The binder covers a surface of the lipid/polyisoprenoid-binding YceI-like domain-containing protein from Actinomycetota that combines a charged stretch of helix, exposed strand residues and loops rich in nonpolar side chains. It is a 67-residue minibinder that meets this surface with its second and third helices.

Target sequence: MTAPSSELAPLPLVPGTWTLDTAHSSVTFQIRHLGVTNVRGRFDTFSATLAVGESLQSVAVDASIDLASINTNQADRDAHLRSTDFFDLAAHPAMTFVSTSISGSGEEYELTGDLSINGVTKPVTFAVEFYGVDTHPADGRVRSGFSATGEIKRSDYGINFNMPLGAGKLALADKVKIELDLQFIAP

Starting binder: SEDERIEAETDKVVEIAKGMSNEEFELFVDKIAYKFAATKDPVKKKLYLRMHARLAKAFQEQVRRDQ

Structure prediction before any mutation:
Amino acid sequence: MTAPSSELAPLPLVPGTWTLDTAHSSVTFQIRHLGVTNVRGRFDTFSATLAVGESLQSVAVDASIDLASINTNQADRDAHLRSTDFFDLAAHPAMTFVSTSISGSGEEYELTGDLSINGVTKPVTFAVEFYGVDTHPADGRVRSGFSATGEIKRSDYGINFNMPLGAGKLALADKVKIELDLQFIAP
Amino acid sequence: SEDERIEAETDKVVEIAKGMSNEEFELFVDKIAYKFAATKDPVKKKLYLRMHARLAKAFQEQVRRDQ
């Protein structure tokens, strides 16, 4: 029996496929608007799996987010966000993430993967914090908890809608901050 | 002229917006952006583009004063 080094230690999770508990998870984003405020939103419909094997490098995360479920709590804004100014929903209704590598140990990890939006795929790295596991009292099932943060440039995915404000300034920032709170249910 | 009508209509809308809270004002600015995105009429596009820029400027000034 060999114990991996701390740099290669597997996640302390039962091997197998863990599925996302969407009721206790959130996929949120934030973008600067008009220079002086931030728009915050979420996606209400998503799914993910976390495959756990015998090594850290065997970890595989696959996620799919229904872009039409975008929700900034403003109906007119959400309708515009679902338009072709932002998303090609007819051809690419989902944003997807497929992990390619993970590094870290203990409670802090970096997860890199391919993020696809509107048919464009680019690598993104999330800073991940692992909170451990616990048994949920309502169903007796084990859950693992994580948070993750990352950022993208929407222009990298061809999402270029903006409104000029004069003097070379634009209404919407290019940088989108991503914040995830995730619970996975054990196999 | 078309430009004079655009500025006059925008003047009226900006004065109305100045009575709004910051939250209401931001949503109003966004409504103009949605009208811009939705219309294919080049005259309306020009109007909404100018109106949006002026409203956004006034909104930014109001937010900065409130801080």

All structures and effects on binding described here are computed, not measured in a laboratory. Each variant is made from the best design so far, called the parent, and compared with it.

## Variant 1: L49->A and F59->I

In the binder's third helix, L49 rests on target P164, while F59 covers target L34, V36 and T37. The double swap is predicted to be strongly affinity-reducing, and the starting design remains the parent. No reliable bound arrangement emerges. Both side chains shrink, so lost nonpolar packing is a plausible cause, though neither swap can be singled out.

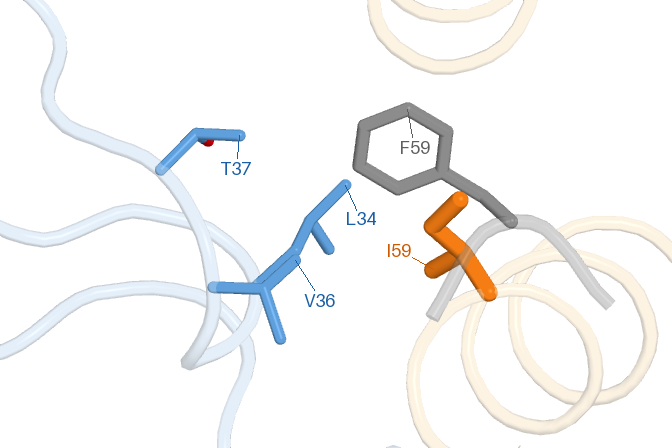
F59->I laid onto the parent's pose beside target L34, V36 and T37, with the old side chain gray, the new one orange and target residues blue. Each close-up shows one of several predicted models, with close polar atoms joined by dashes; the description keeps to bonds found in a majority of the models.

## Variant 2: A33->M and A53->Q

Binder A33, in the second helix, touches target M163, and A53, in the third, touches target L165. Against the parent, the predicted outcome is a gain, and both swaps are carried forward. M33 keeps M163 and also reaches target F161, while Q53 stays against L165. The flexible methionine may fill space along this nonpolar loop, but its contribution is not isolated.

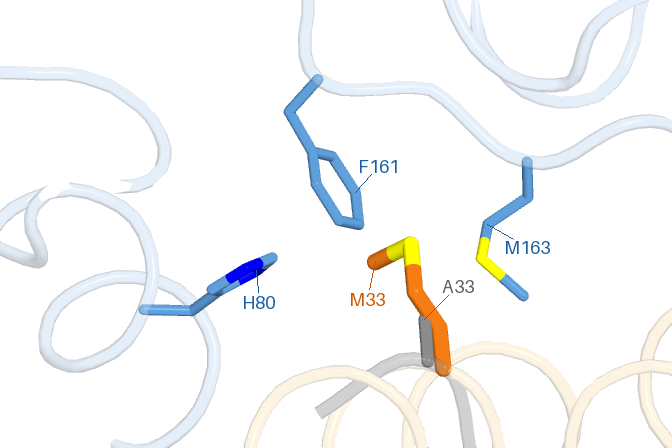
A33->M beside target H80, F161 and M163.

## Variant 3: Y34->E

Binder Y34, in the second helix, lies against D76, R77 and H80 of the target helix. The binder bearing Y34->E falls far below the parent in the prediction and is dropped. It cannot be placed with confidence. Glutamate probably suffers from lacking the broad ring, and may also be repelled by target D76.

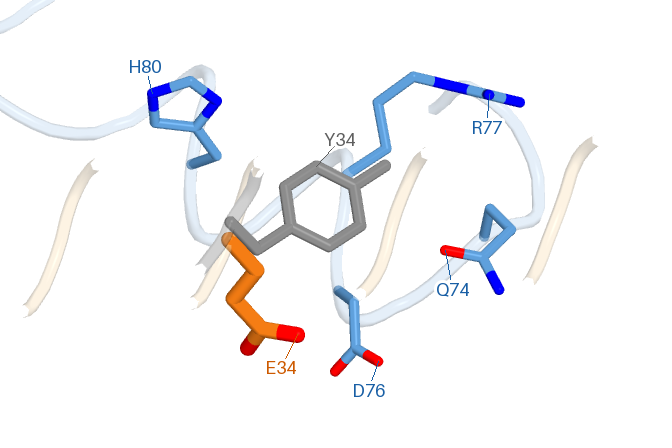
Y34->E laid onto the parent's pose, with target D76, R77 and H80.

## Variant 4: F36->Y and A56->I

Binder F36 sits against target M163, while A56, in the third helix, only grazes target L34 and L165. The computed effect on binding is highly unfavorable, so the parent stays. With no dependable pose, the cause is uncertain: the new hydroxyl may be hard to bury, or branched isoleucine may crowd its neighbors.

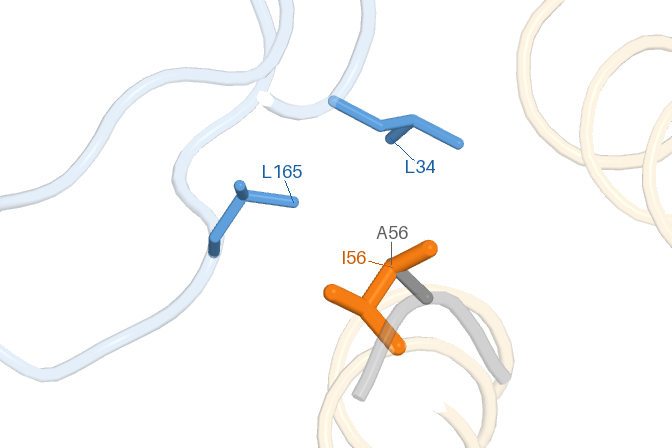
A56->I with target L34 and L165.

## Variant 5: E26->R and L49->M

Binder E26, in the second helix, lies against target H33 and T37 and hydrogen-bonds to both; L49 touches target P164. The prediction reads as a large loss in affinity, and neither swap is kept. M49 still meets P164. R26 touches T37 but loses the hydrogen bonds and comes close to target R77, while binder D30 loses its bond to H33. Repulsion between the arginines and a disrupted polar network are likely contributors.

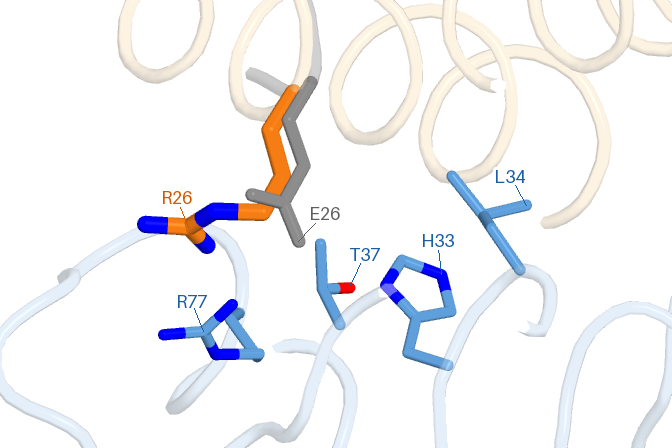
E26->R near target H33, T37 and R77.

## Variant 6: E26->K and Y34->Q

These swaps replace the binder glutamate bonded to target H33 and T37 and the tyrosine lying on target D76, R77 and H80. The pair is classed as sharply reducing predicted affinity and is discarded. No trustworthy complex results. Charge reversal at 26 and loss of the ring at 34 could each be responsible.

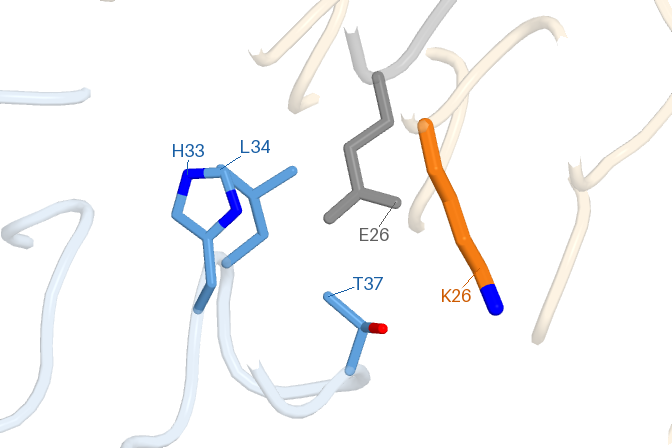
E26->K beside target H33, L34 and T37.

## Variant 7: L49->V

Binder L49, which contacts target P164, now changes alone. Relative to the parent, the modelled outcome is a heavy loss, so leucine stays. The variant has no well-defined placement. Valine is shorter and less suited to helices, so it may compromise either reach or the binder's own structure.

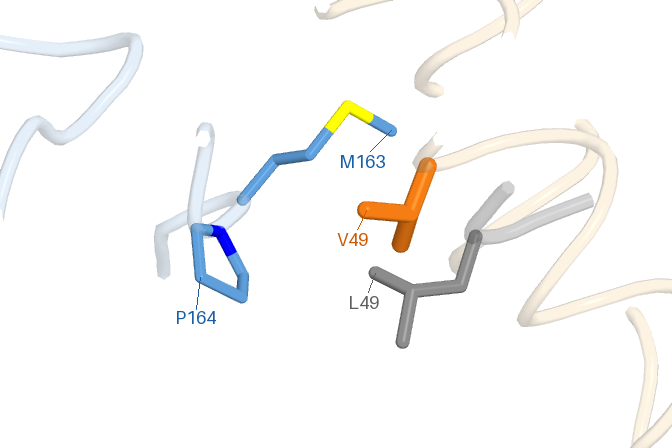
L49->V with target M163 and P164.

## Variant 8: V29->A and D30->S

In the second helix, binder V29 touches target L34, and D30 forms a hydrogen bond to target H33 and a salt bridge with target R77. This variant is predicted to underperform the parent by a wide margin and is set aside. Both smaller residues merely brush their partners. Binder E26 also loses its bond to target T37, although A37 gains contact with target F161. Losing the salt bridge, the packing or both probably explains the drop.

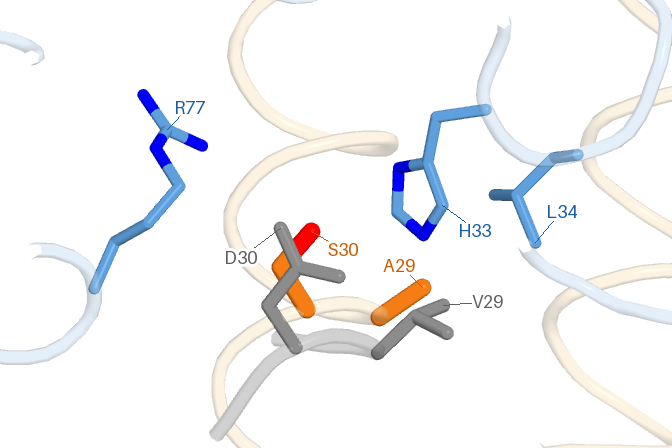
V29->A and D30->S with target H33, L34 and R77.

## Variant 9: A37->L

Binder A37, in the second helix, touches target H80. The predicted effect is favorable for binding, and this variant becomes the parent. L37 keeps H80 and adds target F161, suggesting that leucine fills a gap between the target's helix and loop. Binder L49 loses its contact with target P164, so that contact alone seems unlikely to explain the earlier result with valine.

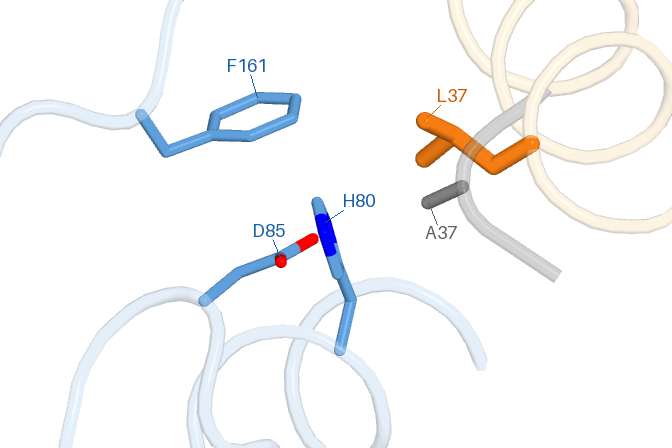
A37->L among target H80, D85 and F161.

## Variant 10: H52->F and F59->Y

In the third helix, binder H52 meets target M163, and F59 covers target L34, V36 and T37. The prediction suggests no real difference in affinity, and the parent is retained. F52 adds target L165, while Y59 and binder E26 both stop packing against T37. The gains and losses may cancel.

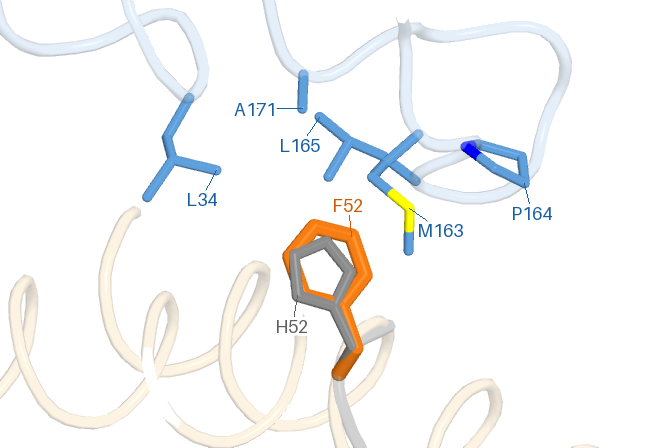
H52->F with target L34, M163, P164 and L165.

## Variant 11: Y34->R

Arginine replaces the binder tyrosine that lies across target D76, R77 and H80. The swap is computed to be strongly affinity-reducing and is rejected. No convincing bound pose is found. Although arginine could in principle pair with D76, both charges have now fared poorly here, which points to a need for the ring's shape.

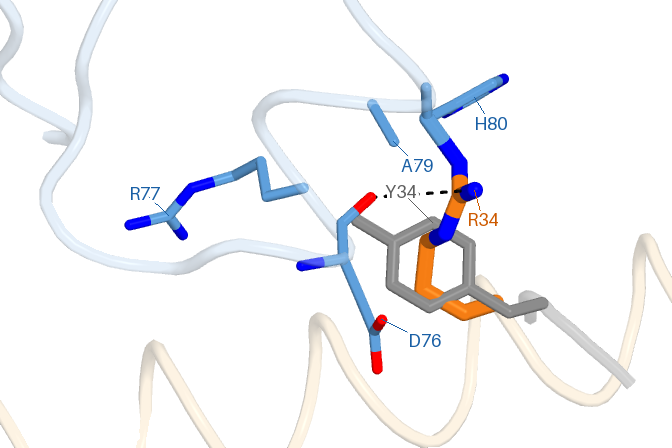
Y34->R beside target D76, R77, A79 and H80.

## Variant 12: M33->S and H52->Y

Binder M33 touches target F161 and M163, and H52 also touches M163. Compared with the parent, predicted binding is a wash, so the pair is not adopted. S33 retains only M163, Y52 adds target L165, and binder L37 loses target H80. Better packing at 52 may offset poorer packing at 33.

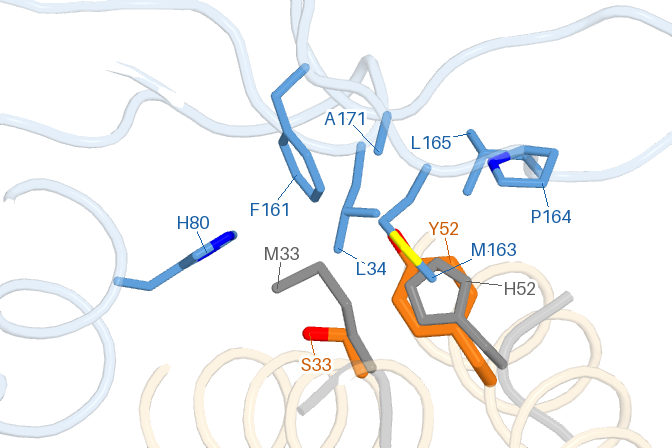
M33->S and H52->Y with target H80, F161, M163 and L165.

## Variant 13: L27->I and D30->E

Binder L27, in the second helix, leans on target Q74, while D30 bonds to target H33 and pairs with target R77. The modelled variant performs like the parent, which stays. I27 still meets Q74. E30 keeps the salt bridge and touches H33 without a hydrogen bond, suggesting that negative charge matters more here than exact length.

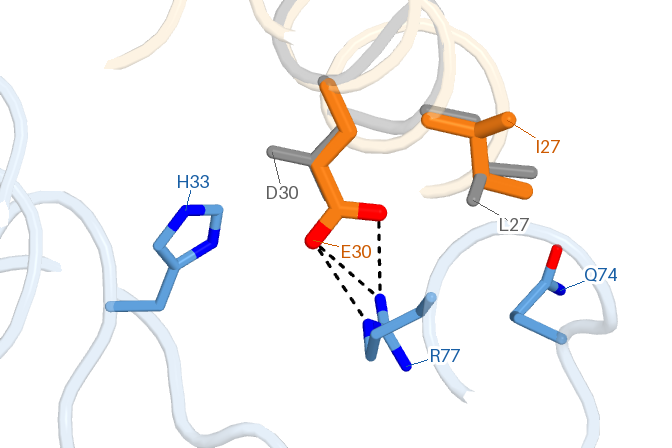
L27->I and D30->E with target H33, Q74 and R77.

## Variant 14: V29->I and H52->Y

Binder V29 contacts target L34, and H52 contacts target M163. The computed effect is favorable for binding, and both swaps enter the parent. I29 stays on L34 and Y52 spans target M163 and L165, although binder D30 loses its bond to target H33 and L37 leaves target H80. Fuller nonpolar packing is a likely reason. Tyrosine may pay off now that binder M33 is retained, but isoleucine could also supply the gain.

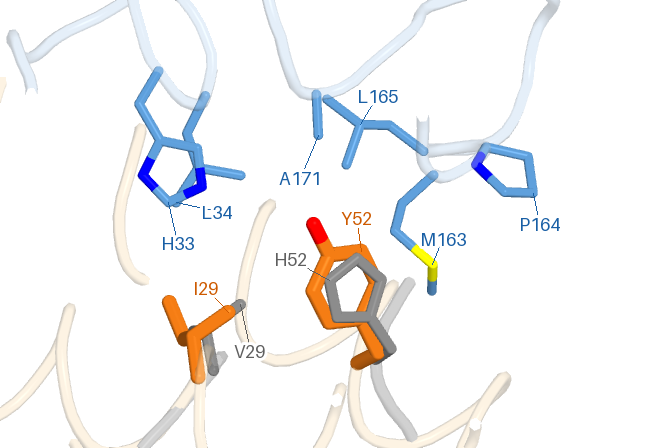
V29->I and H52->Y with target H33, L34, M163 and L165.

## Variant 15: L27->N

A small polar side chain replaces binder L27, which rests on target Q74. Predicted affinity is probably no different, and leucine is kept. N27 hydrogen-bonds to Q74, apparently an even trade for the packing it gives up.

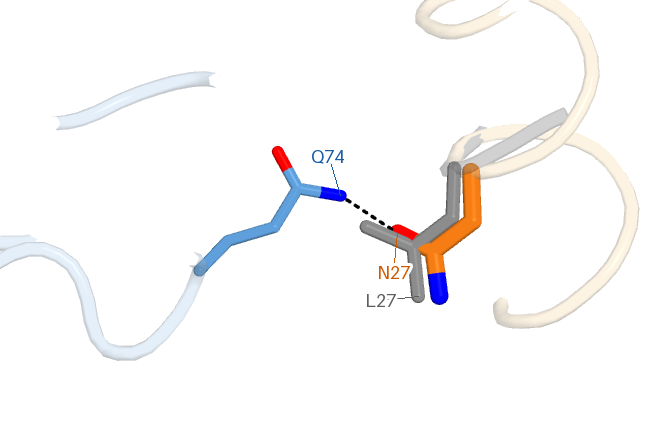
L27->N beside target Q74.

## Variant 16: L27->Q and Q60->W

Binder L27 touches target Q74. Q60, in the third helix, hydrogen-bonds to the backbone of target L34 and lies against target V36. The prediction classes the pair as affinity-reducing, and the parent stands. Q27 and W60 preserve the packing, but the backbone bond disappears. Since position 27 has tolerated other swaps, that bond is the likelier cause.

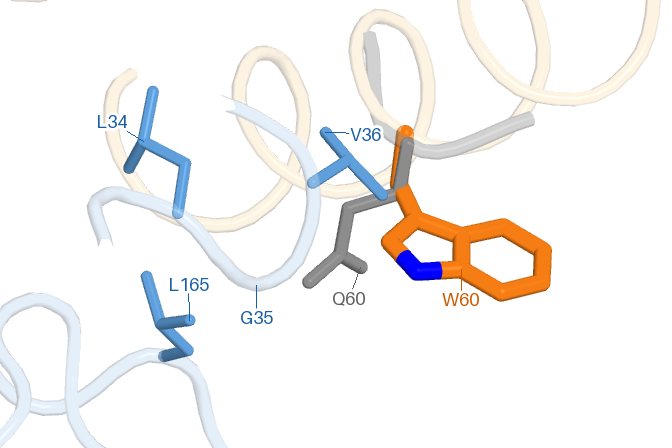
Q60->W with target L34, G35, V36 and L165.

## Variant 17: Y52->L

Binder Y52 spans target M163 and L165. With the parent as the reference, the expected binding outcome is a large loss, so tyrosine remains. L52 hardly reaches either residue, and binder Q53 loses a hydrogen bond that it makes in the parent to the backbone of target P164. Binder Y34 regains contact with target R77. A ring at 52 probably supports the target loop in a way leucine cannot.

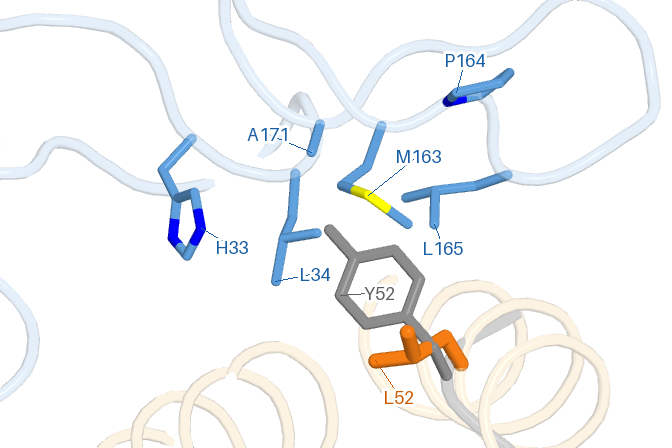
Y52->L with target M163, P164, L165 and A171.

## Variant 18: Y34->P and Q67->E

In the parent, binder Y34 lies on target D76 and H80, and the terminal Q67 just skims target V36. The binder bearing both swaps is predicted to do far worse and is dropped. P34 keeps only D76, and E67 has no stable partner. Binder L37 trades target F161 for H80, Y52 gains target A171, and E26 stops packing against target H33. Proline removes the aromatic ring and may distort the second helix, making it the likelier culprit.

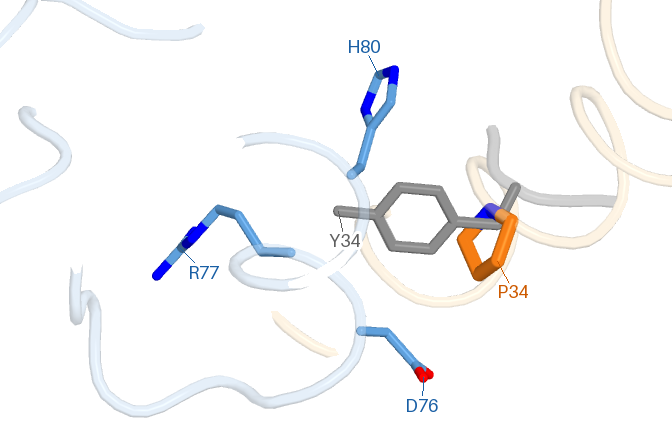
Y34->P beside target D76, R77 and H80.

## The resulting design

The best design is variant 14, which carries V29->I, A33->M, A37->L, H52->Y and A53->Q. It is predicted to bind far better than the start, and its interface is modelled with confidence.

Final binder: SEDERIEAETDKVVEIAKGMSNEEFELFIDKIMYKFLATKDPVKKKLYLRMYQRLAKAFQEQVRRDQ

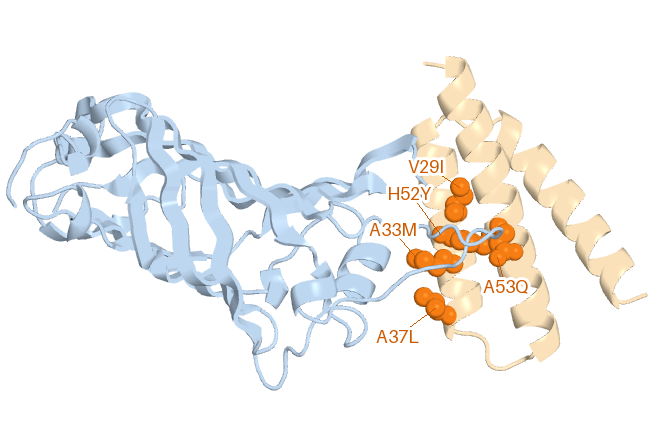
The whole final complex, with the target pale blue, the binder pale orange and side chains that differ from the start as orange spheres.

## What the target wants

The predictions favor generous packing against the target loop at F161, M163 and L165. The binder supplies it with M33, F36, L37 and an aromatic ring at 52, while Q53 adds a bond to the backbone of target P164. Around target L34 and V36, the favored design uses nonpolar I29, F59 and V63, with R64 also against V36 and Q60 bonding to the L34 backbone.

On the polar side, the predictions favor acidic binder residues at 26, facing target H33 and T37, and at 30, facing target R77. They also favor tyrosine at 34 against the target helix, since every variant replacing it fares far worse. Position 27 is more permissive, accepting isoleucine or asparagine.

The clearest things to avoid, from single swaps, are a charged residue at 34, valine at 49 and leucine at 52. Paired swaps also argue, less directly, against positive charge at 26, shrinking 29 and 30, proline at 34, tyrosine at 36 with isoleucine at 56, alanine at 49 with isoleucine at 59, and tryptophan at 60.